Interviewer: The target is the NADH-dependent FMN reductase SfnE: MSTPLNVVALSGGTSRPSRTLALTEAILAELAEHLHIKPHLIELGEIARPLGSALWRSELPEAVEQQLRLVEKADLLVVTTPVYRGSFTGHFKHLFDLIGQDALVDTPVLLAATGGSERHALVLDHQLRPLFSFLQALTLPIGVFASQAEMADYRVSSAALAARIRLAAERAVPLFGAHHALRKSA

The starting binder is a nanobody, numbered sequentially along its chain: EVQLVESGGGLVQAGGSLRLFCAASGFIFRISLMAWLRQAPGKRREWVADINFDGNTNYADSVKDRFTISRDNAKNTVSLQMNSLKPEDTAIYFCARALNLWSDEPLENESDYAYWGQGTQVTVSS

Co-folded model of the target and the binder:
Amino acid sequence: MSTPLNVVALSGGTSRPSRTLALTEAILAELAEHLHIKPHLIELGEIARPLGSALWRSELPEAVEQQLRLVEKADLLVVTTPVYRGSFTGHFKHLFDLIGQDALVDTPVLLAATGGSERHALVLDHQLRPLFSFLQALTLPIGVFASQAEMADYRVSSAALAARIRLAAERAVPLFGAHHALRKSA
Amino acid sequence: EVQLVESGGGLVQAGGSLRLFCAASGFIFRISLMAWLRQAPGKRREWVADINFDGNTNYADSVKDRFTISRDNAKNTVSLQMNSLKPEDTAIYFCARALNLWSDEPLENESDYAYWGQGTQVTVSS
């Protein structure tokens, strides 16, 4: 029996309720249908204040330092950000400014974002992918963008969005060898 | 909005059975770690049972072999089957969702839980 994959998901939203958190949880739930995983969820809003006050990683409280170590040890990293001013949030970027320079080399990363309309969908390729490519992460070719219209009552409500989430999860499976894959579920 | 709504409480004679239900909404239930806790009059809230998303369960020693926690991911419910009830089981029972999605250990502390229902009263008479 294989050791479950450490799947670490970062939700970049800072409020409750959050469409970004809902999307993050939906991606994790779908991954759990295809891979044997141990999920870890990091809500940026829960650590934003001590994170934002730190210029250097050594200034982080132990609880926040532990979150960064979870990111660095991930077998698969899921990063979800709301689109603020055409990009990821400042707090999202700051977390990755403090991550070790080589910590994400060859780490598989699933890119995701939420936005007010579909016109922001290219944020995945124009903002997120360049950041993680600089860190030499293995970004998955399928990312997930969710518009506000696709998420009624802070949950996935669009069949098209659900299909994109499933496709992203399915495309992650080949990265981890057959012994981590689950049998097809209904 | 995260909501947890308990039901199924009531008055029952010692030796009897009762089944509690918790309806969950406002979050992705099927990936969540869920639990039941209880608070007897004048006592601290204590953990009763928890269940991981994959169905693995843990029980407090005081209820082991009498209580069964289960989940229905299609209906977004967690339930607690309580058999062989004792007067000591009298308490308000709370449904809770853990702060973390995963734990290798039982989540025995109140601080392990981020969201709570309003509770349902269970009274076991002699």

Where do they meet?

Designer: Mainly at a target helix carrying E25 to E33 and a strand carrying I37 to L41. From the binder's CDR1 loop, I28, R30 and I31 lie against the helix, and F53 of CDR2 spans helix and strand. In CDR3, L101 and W102 cover the strand, while R97 and D104 form salt bridges with target E25 and K38, respectively. Everything said here about structures and binding comes from computational prediction, not measurement.

Interviewer: What does I28→V do in CDR1?

Designer: It gives a better predicted binder and becomes the baseline. Isoleucine rests on target E25 and A26, whereas valine, one carbon smaller, touches only E25. The shorter side chain may fit the helix more comfortably, though the contacts alone don't explain the gain.

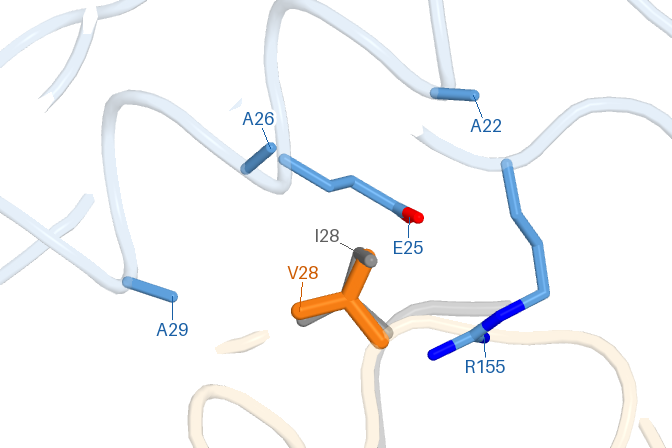
I28→V beside target A22, E25, A26, A29 and R155, with the old side chain gray, the new one orange and target residues blue. The close-ups each come from a single predicted structure, whose polar contacts are dashed; the discussion ignores those that don't recur across predictions.

Interviewer: And F53→Q, in CDR2?

Designer: The modelled interface deteriorates sharply. In the baseline, the ring lies against target A32, I37 and P39. Glutamine keeps P39 and hydrogen-bonds to the I37 backbone. Elsewhere, binder D54 gains a hydrogen bond to target H36, and binder R30 loses a salt bridge to target E30. The new polar contacts apparently cannot replace the nonpolar packing.

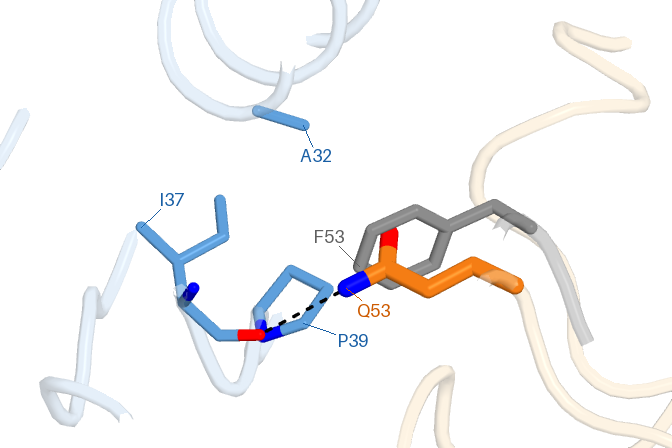
F53→Q with target A32, I37 and P39.

Interviewer: How does R97→H fare in CDR3?

Designer: It is predicted to bind more weakly. The baseline's arginine only grazes target E25, and histidine makes no lasting contact. A long, positive side chain may help near that glutamate even without a steady salt bridge.

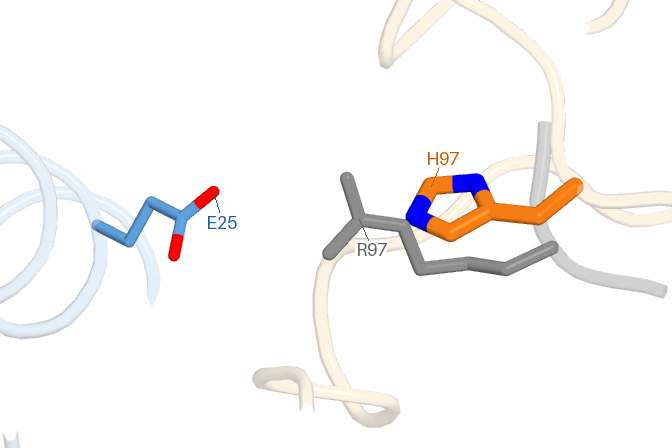
R97→H with target E25.

Interviewer: What about D104→Q in the same loop?

Designer: That variant is a far poorer predicted binder. Aspartate pairs with target K38, and with neutral glutamine the nanobody cannot be placed reliably. This suggests that the charge pair helps anchor CDR3.

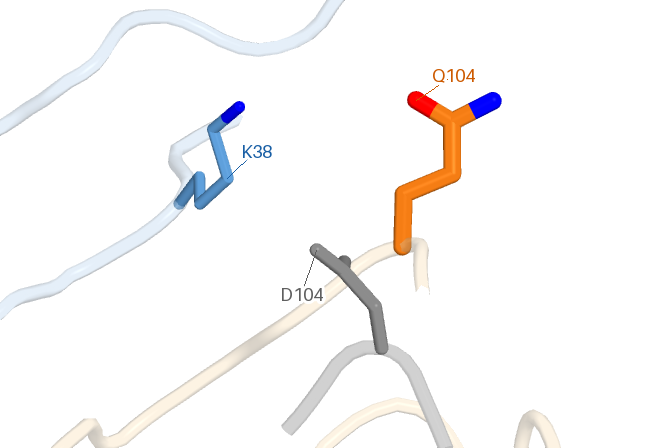
D104→Q with target K38.

Interviewer: What happens with I31→F in CDR1?

Designer: Predicted binding is much weaker. Isoleucine nestles among target L28, A29 and P39, where helix meets strand, while the variant has no dependable binding position. The ring is probably too bulky for that space.

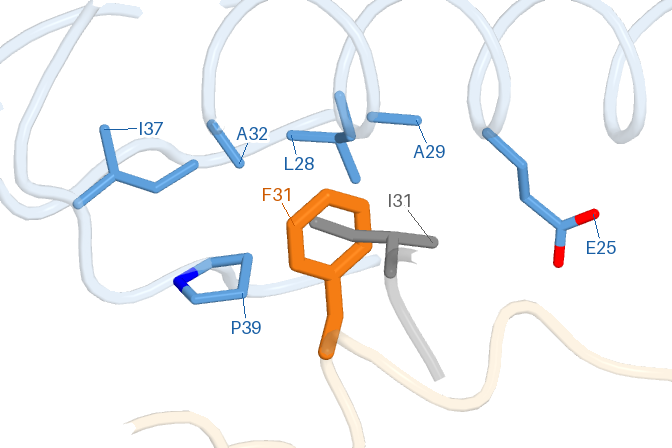
I31→F among target E25, L28, A29, A32, I37 and P39.

Interviewer: And F53→E?

Designer: It makes a much poorer predicted binder. The ring's packing against target A32, I37 and P39 gives way to an uncertain arrangement. Burying a charge on this nonpolar patch is likely to be costly.

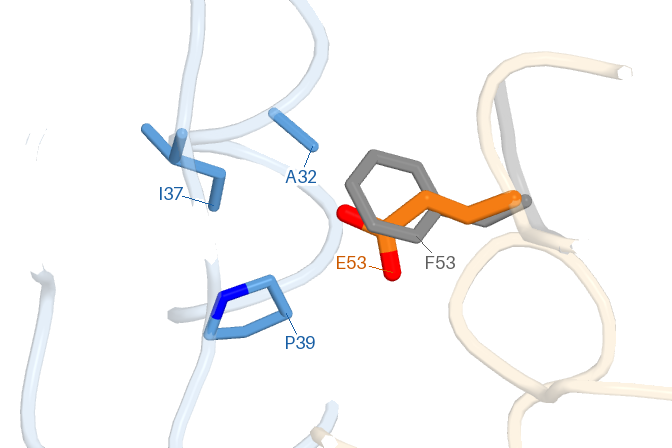
F53→E, overlaid on the baseline pose, with target A32, I37 and P39.

Interviewer: How about F53→M?

Designer: The modelled interface improves, and M53 joins V28 in the baseline. Of the ring's target partners, methionine retains only P39. Binder I31 gains contact with target E25, while binder R30 loses its packing on target A29 and its salt bridge to E30. Perhaps a flexible nonpolar chain lets the loops settle better, but the contacts offer no clear explanation.

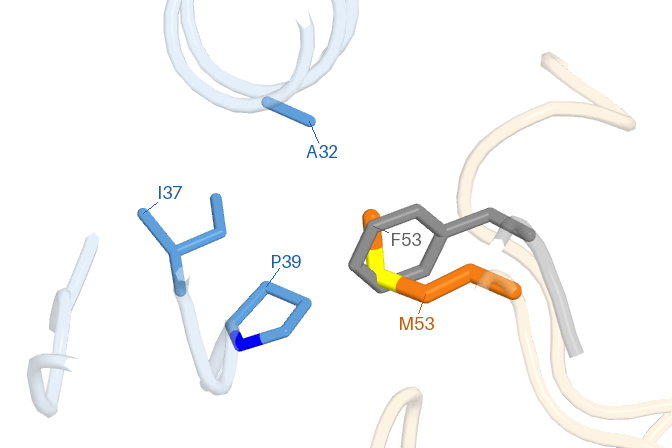
F53→M with target A32, I37 and P39.

Interviewer: What comes of D104→Y?

Designer: The variant is expected to bind far more weakly. Tyrosine cannot reproduce the salt bridge to target K38, and no trustworthy pose emerges. As with glutamine, losing the negative charge is the likely cause.

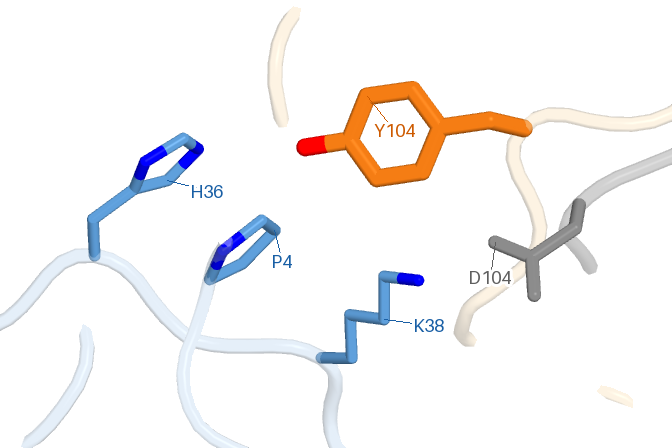
D104→Y, overlaid on the baseline pose, with target P4, H36 and K38.

Interviewer: And M34→I, in CDR1?

Designer: It is a poorer predicted binder. Neither residue holds a contact with the target, so the interface gives no direct reason. A branched side chain might alter how the nanobody supports its loops.

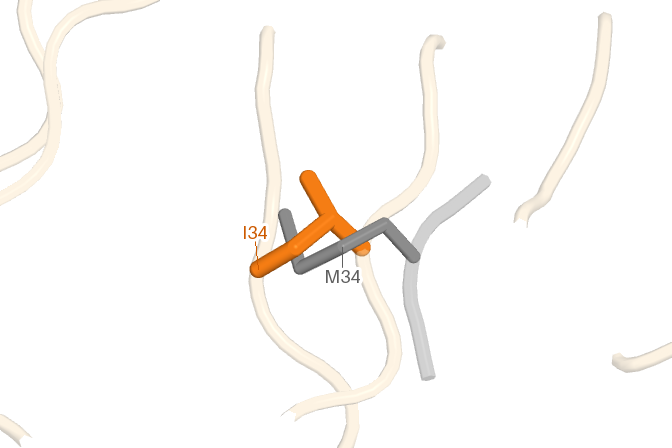
M34→I, with no target residue near enough to draw.

Interviewer: What does G26→I do in that loop?

Designer: The modelled interface deteriorates. Glycine brushes target R155, while isoleucine finds no steady partner. Binder V28 gains contact with target A29 and binder R30 hydrogen-bonds to the target's A32 backbone, but binder I31 loses target E25. Replacing flexible glycine may shift CDR1 unfavorably.

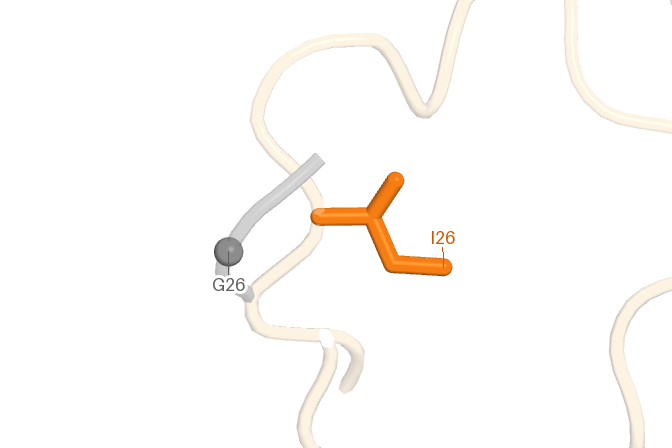
G26→I, with the baseline overlaid on the variant's pose and no target residue near enough to draw.

Interviewer: How does V28→R compare?

Designer: It is predicted to bind much more weakly. Valine sits against target E25, but arginine makes no stable contact, and the nanobody adopts a different pose. Although its charge complements glutamate, arginine may simply be too long here.

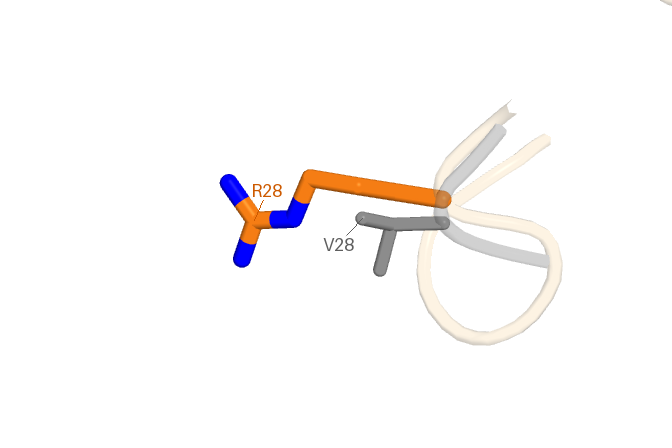
V28→R, with the baseline overlaid on the variant's pose and no target residue within drawing range.

Interviewer: What about W102→D in CDR3?

Designer: Predicted binding weakens greatly. Tryptophan covers target K38 and P39, whereas aspartate leaves the binder's placement uncertain. A possible charge pair with the lysine seems no substitute for that broad surface.

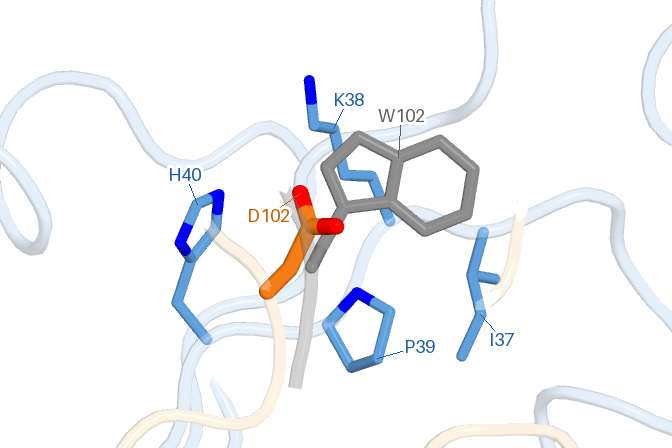
W102→D with target I37, K38, P39 and H40.

Interviewer: And D54→Y, in CDR2?

Designer: This variant is predicted to bind more tightly, so Y54 is carried forward with V28 and M53. Aspartate hardly reaches target H36. Tyrosine lies against it and hydrogen-bonds to the backbone of target I37, plausibly extending the interface with both packing and a polar anchor.

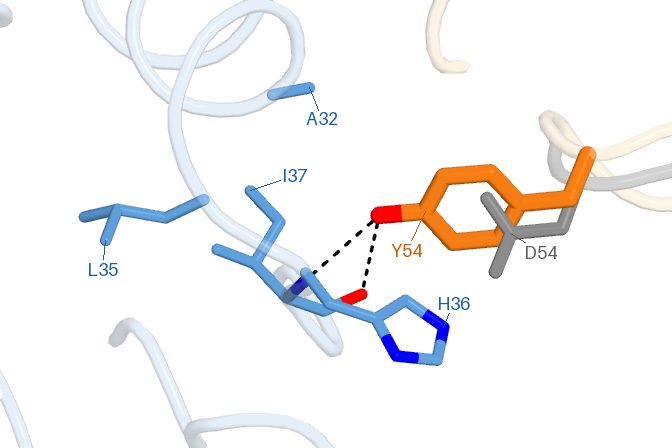
D54→Y with target A32, L35, H36 and I37.

Interviewer: What follows from Y54→E?

Designer: The modelled interface deteriorates badly. Glutamate hydrogen-bonds to target H36, but gives up the ring's packing and the bond to I37. With both acids behind tyrosine, this spot appears to suit an aromatic side chain that can reach the backbone.

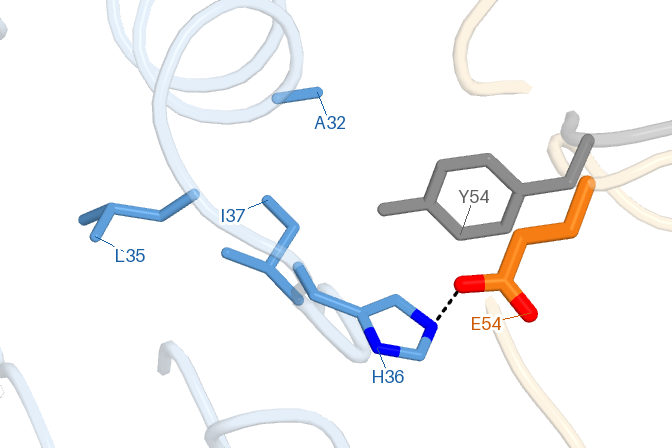
Y54→E with target A32, L35, H36 and I37.

Interviewer: How does W102→S fare?

Designer: It is a far poorer predicted binder. Serine still touches target K38, but trades packing on P39 for a hydrogen bond to that residue's backbone. Such a small side chain presumably leaves too much of the strand uncovered.

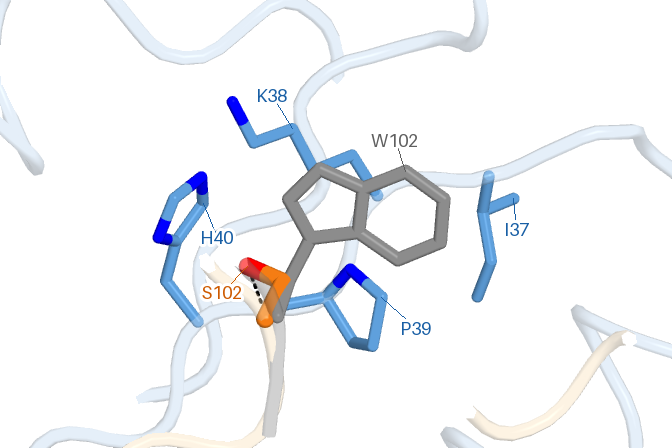
W102→S with target I37, K38, P39 and H40.

Interviewer: And W102→F?

Designer: Binding is predicted to be much weaker. Phenylalanine meets target K38 and P39 as tryptophan does, and target E25 even gains a hydrogen bond from the binder's V28 backbone and a salt bridge with binder R97. Those contacts don't account for the drop, though all three replacements fit a need for tryptophan's larger ring system.

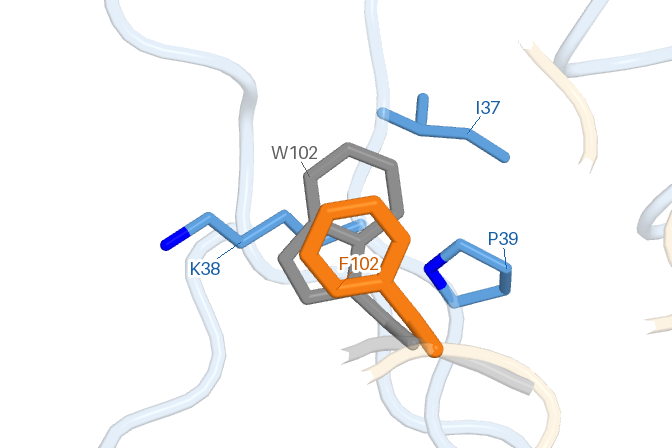
W102→F with target I37, K38 and P39.

Interviewer: Which design comes out best overall?

Designer: The one carrying I28→V/F53→M/D54→Y, a far better predicted binder than the start, with a confidently modelled interface. Its sequence is: EVQLVESGGGLVQAGGSLRLFCAASGFVFRISLMAWLRQAPGKRREWVADINMYGNTNYADSVKDRFTISRDNAKNTVSLQMNSLKPEDTAIYFCARALNLWSDEPLENESDYAYWGQGTQVTVSS

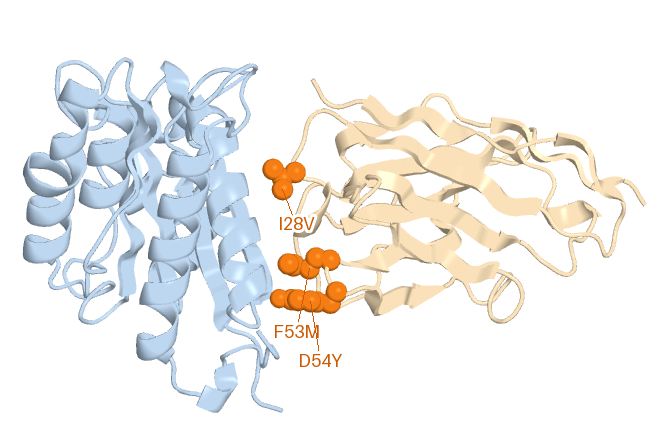
The whole complex, with the target pale blue, the binder pale orange and the side chains from I28→V/F53→M/D54→Y as orange spheres.

Interviewer: What does this target want from a binder?

Designer: Along the target helix, the predictions favor compact nonpolar side chains: binder V28 against E25, and binder I31 against E25, L28 and A29. In CDR2, they favor flexible, nonpolar methionine at 53 on target P39, and tyrosine at 54 to meet target H36 and the I37 backbone. In CDR3, they favor tryptophan at 102 over target K38 and P39, and a negative charge at 104 to pair with K38.

The modelled interface also has binder R30 paired with target E33, binder L101 on target P39 and L41, and binder Y115 hydrogen-bonded to target R16, although no variant tests those positions.

On the binder, the predictions argue against bulk at 28 or 31, polar or charged residues at 53, acids at 54, smaller residues at 102 and neutral ones at 104. They also favor keeping G26, M34 and R97, despite how little these touch the target. At this site, a new hydrogen bond does not appear to repay the loss of well-fitted packing.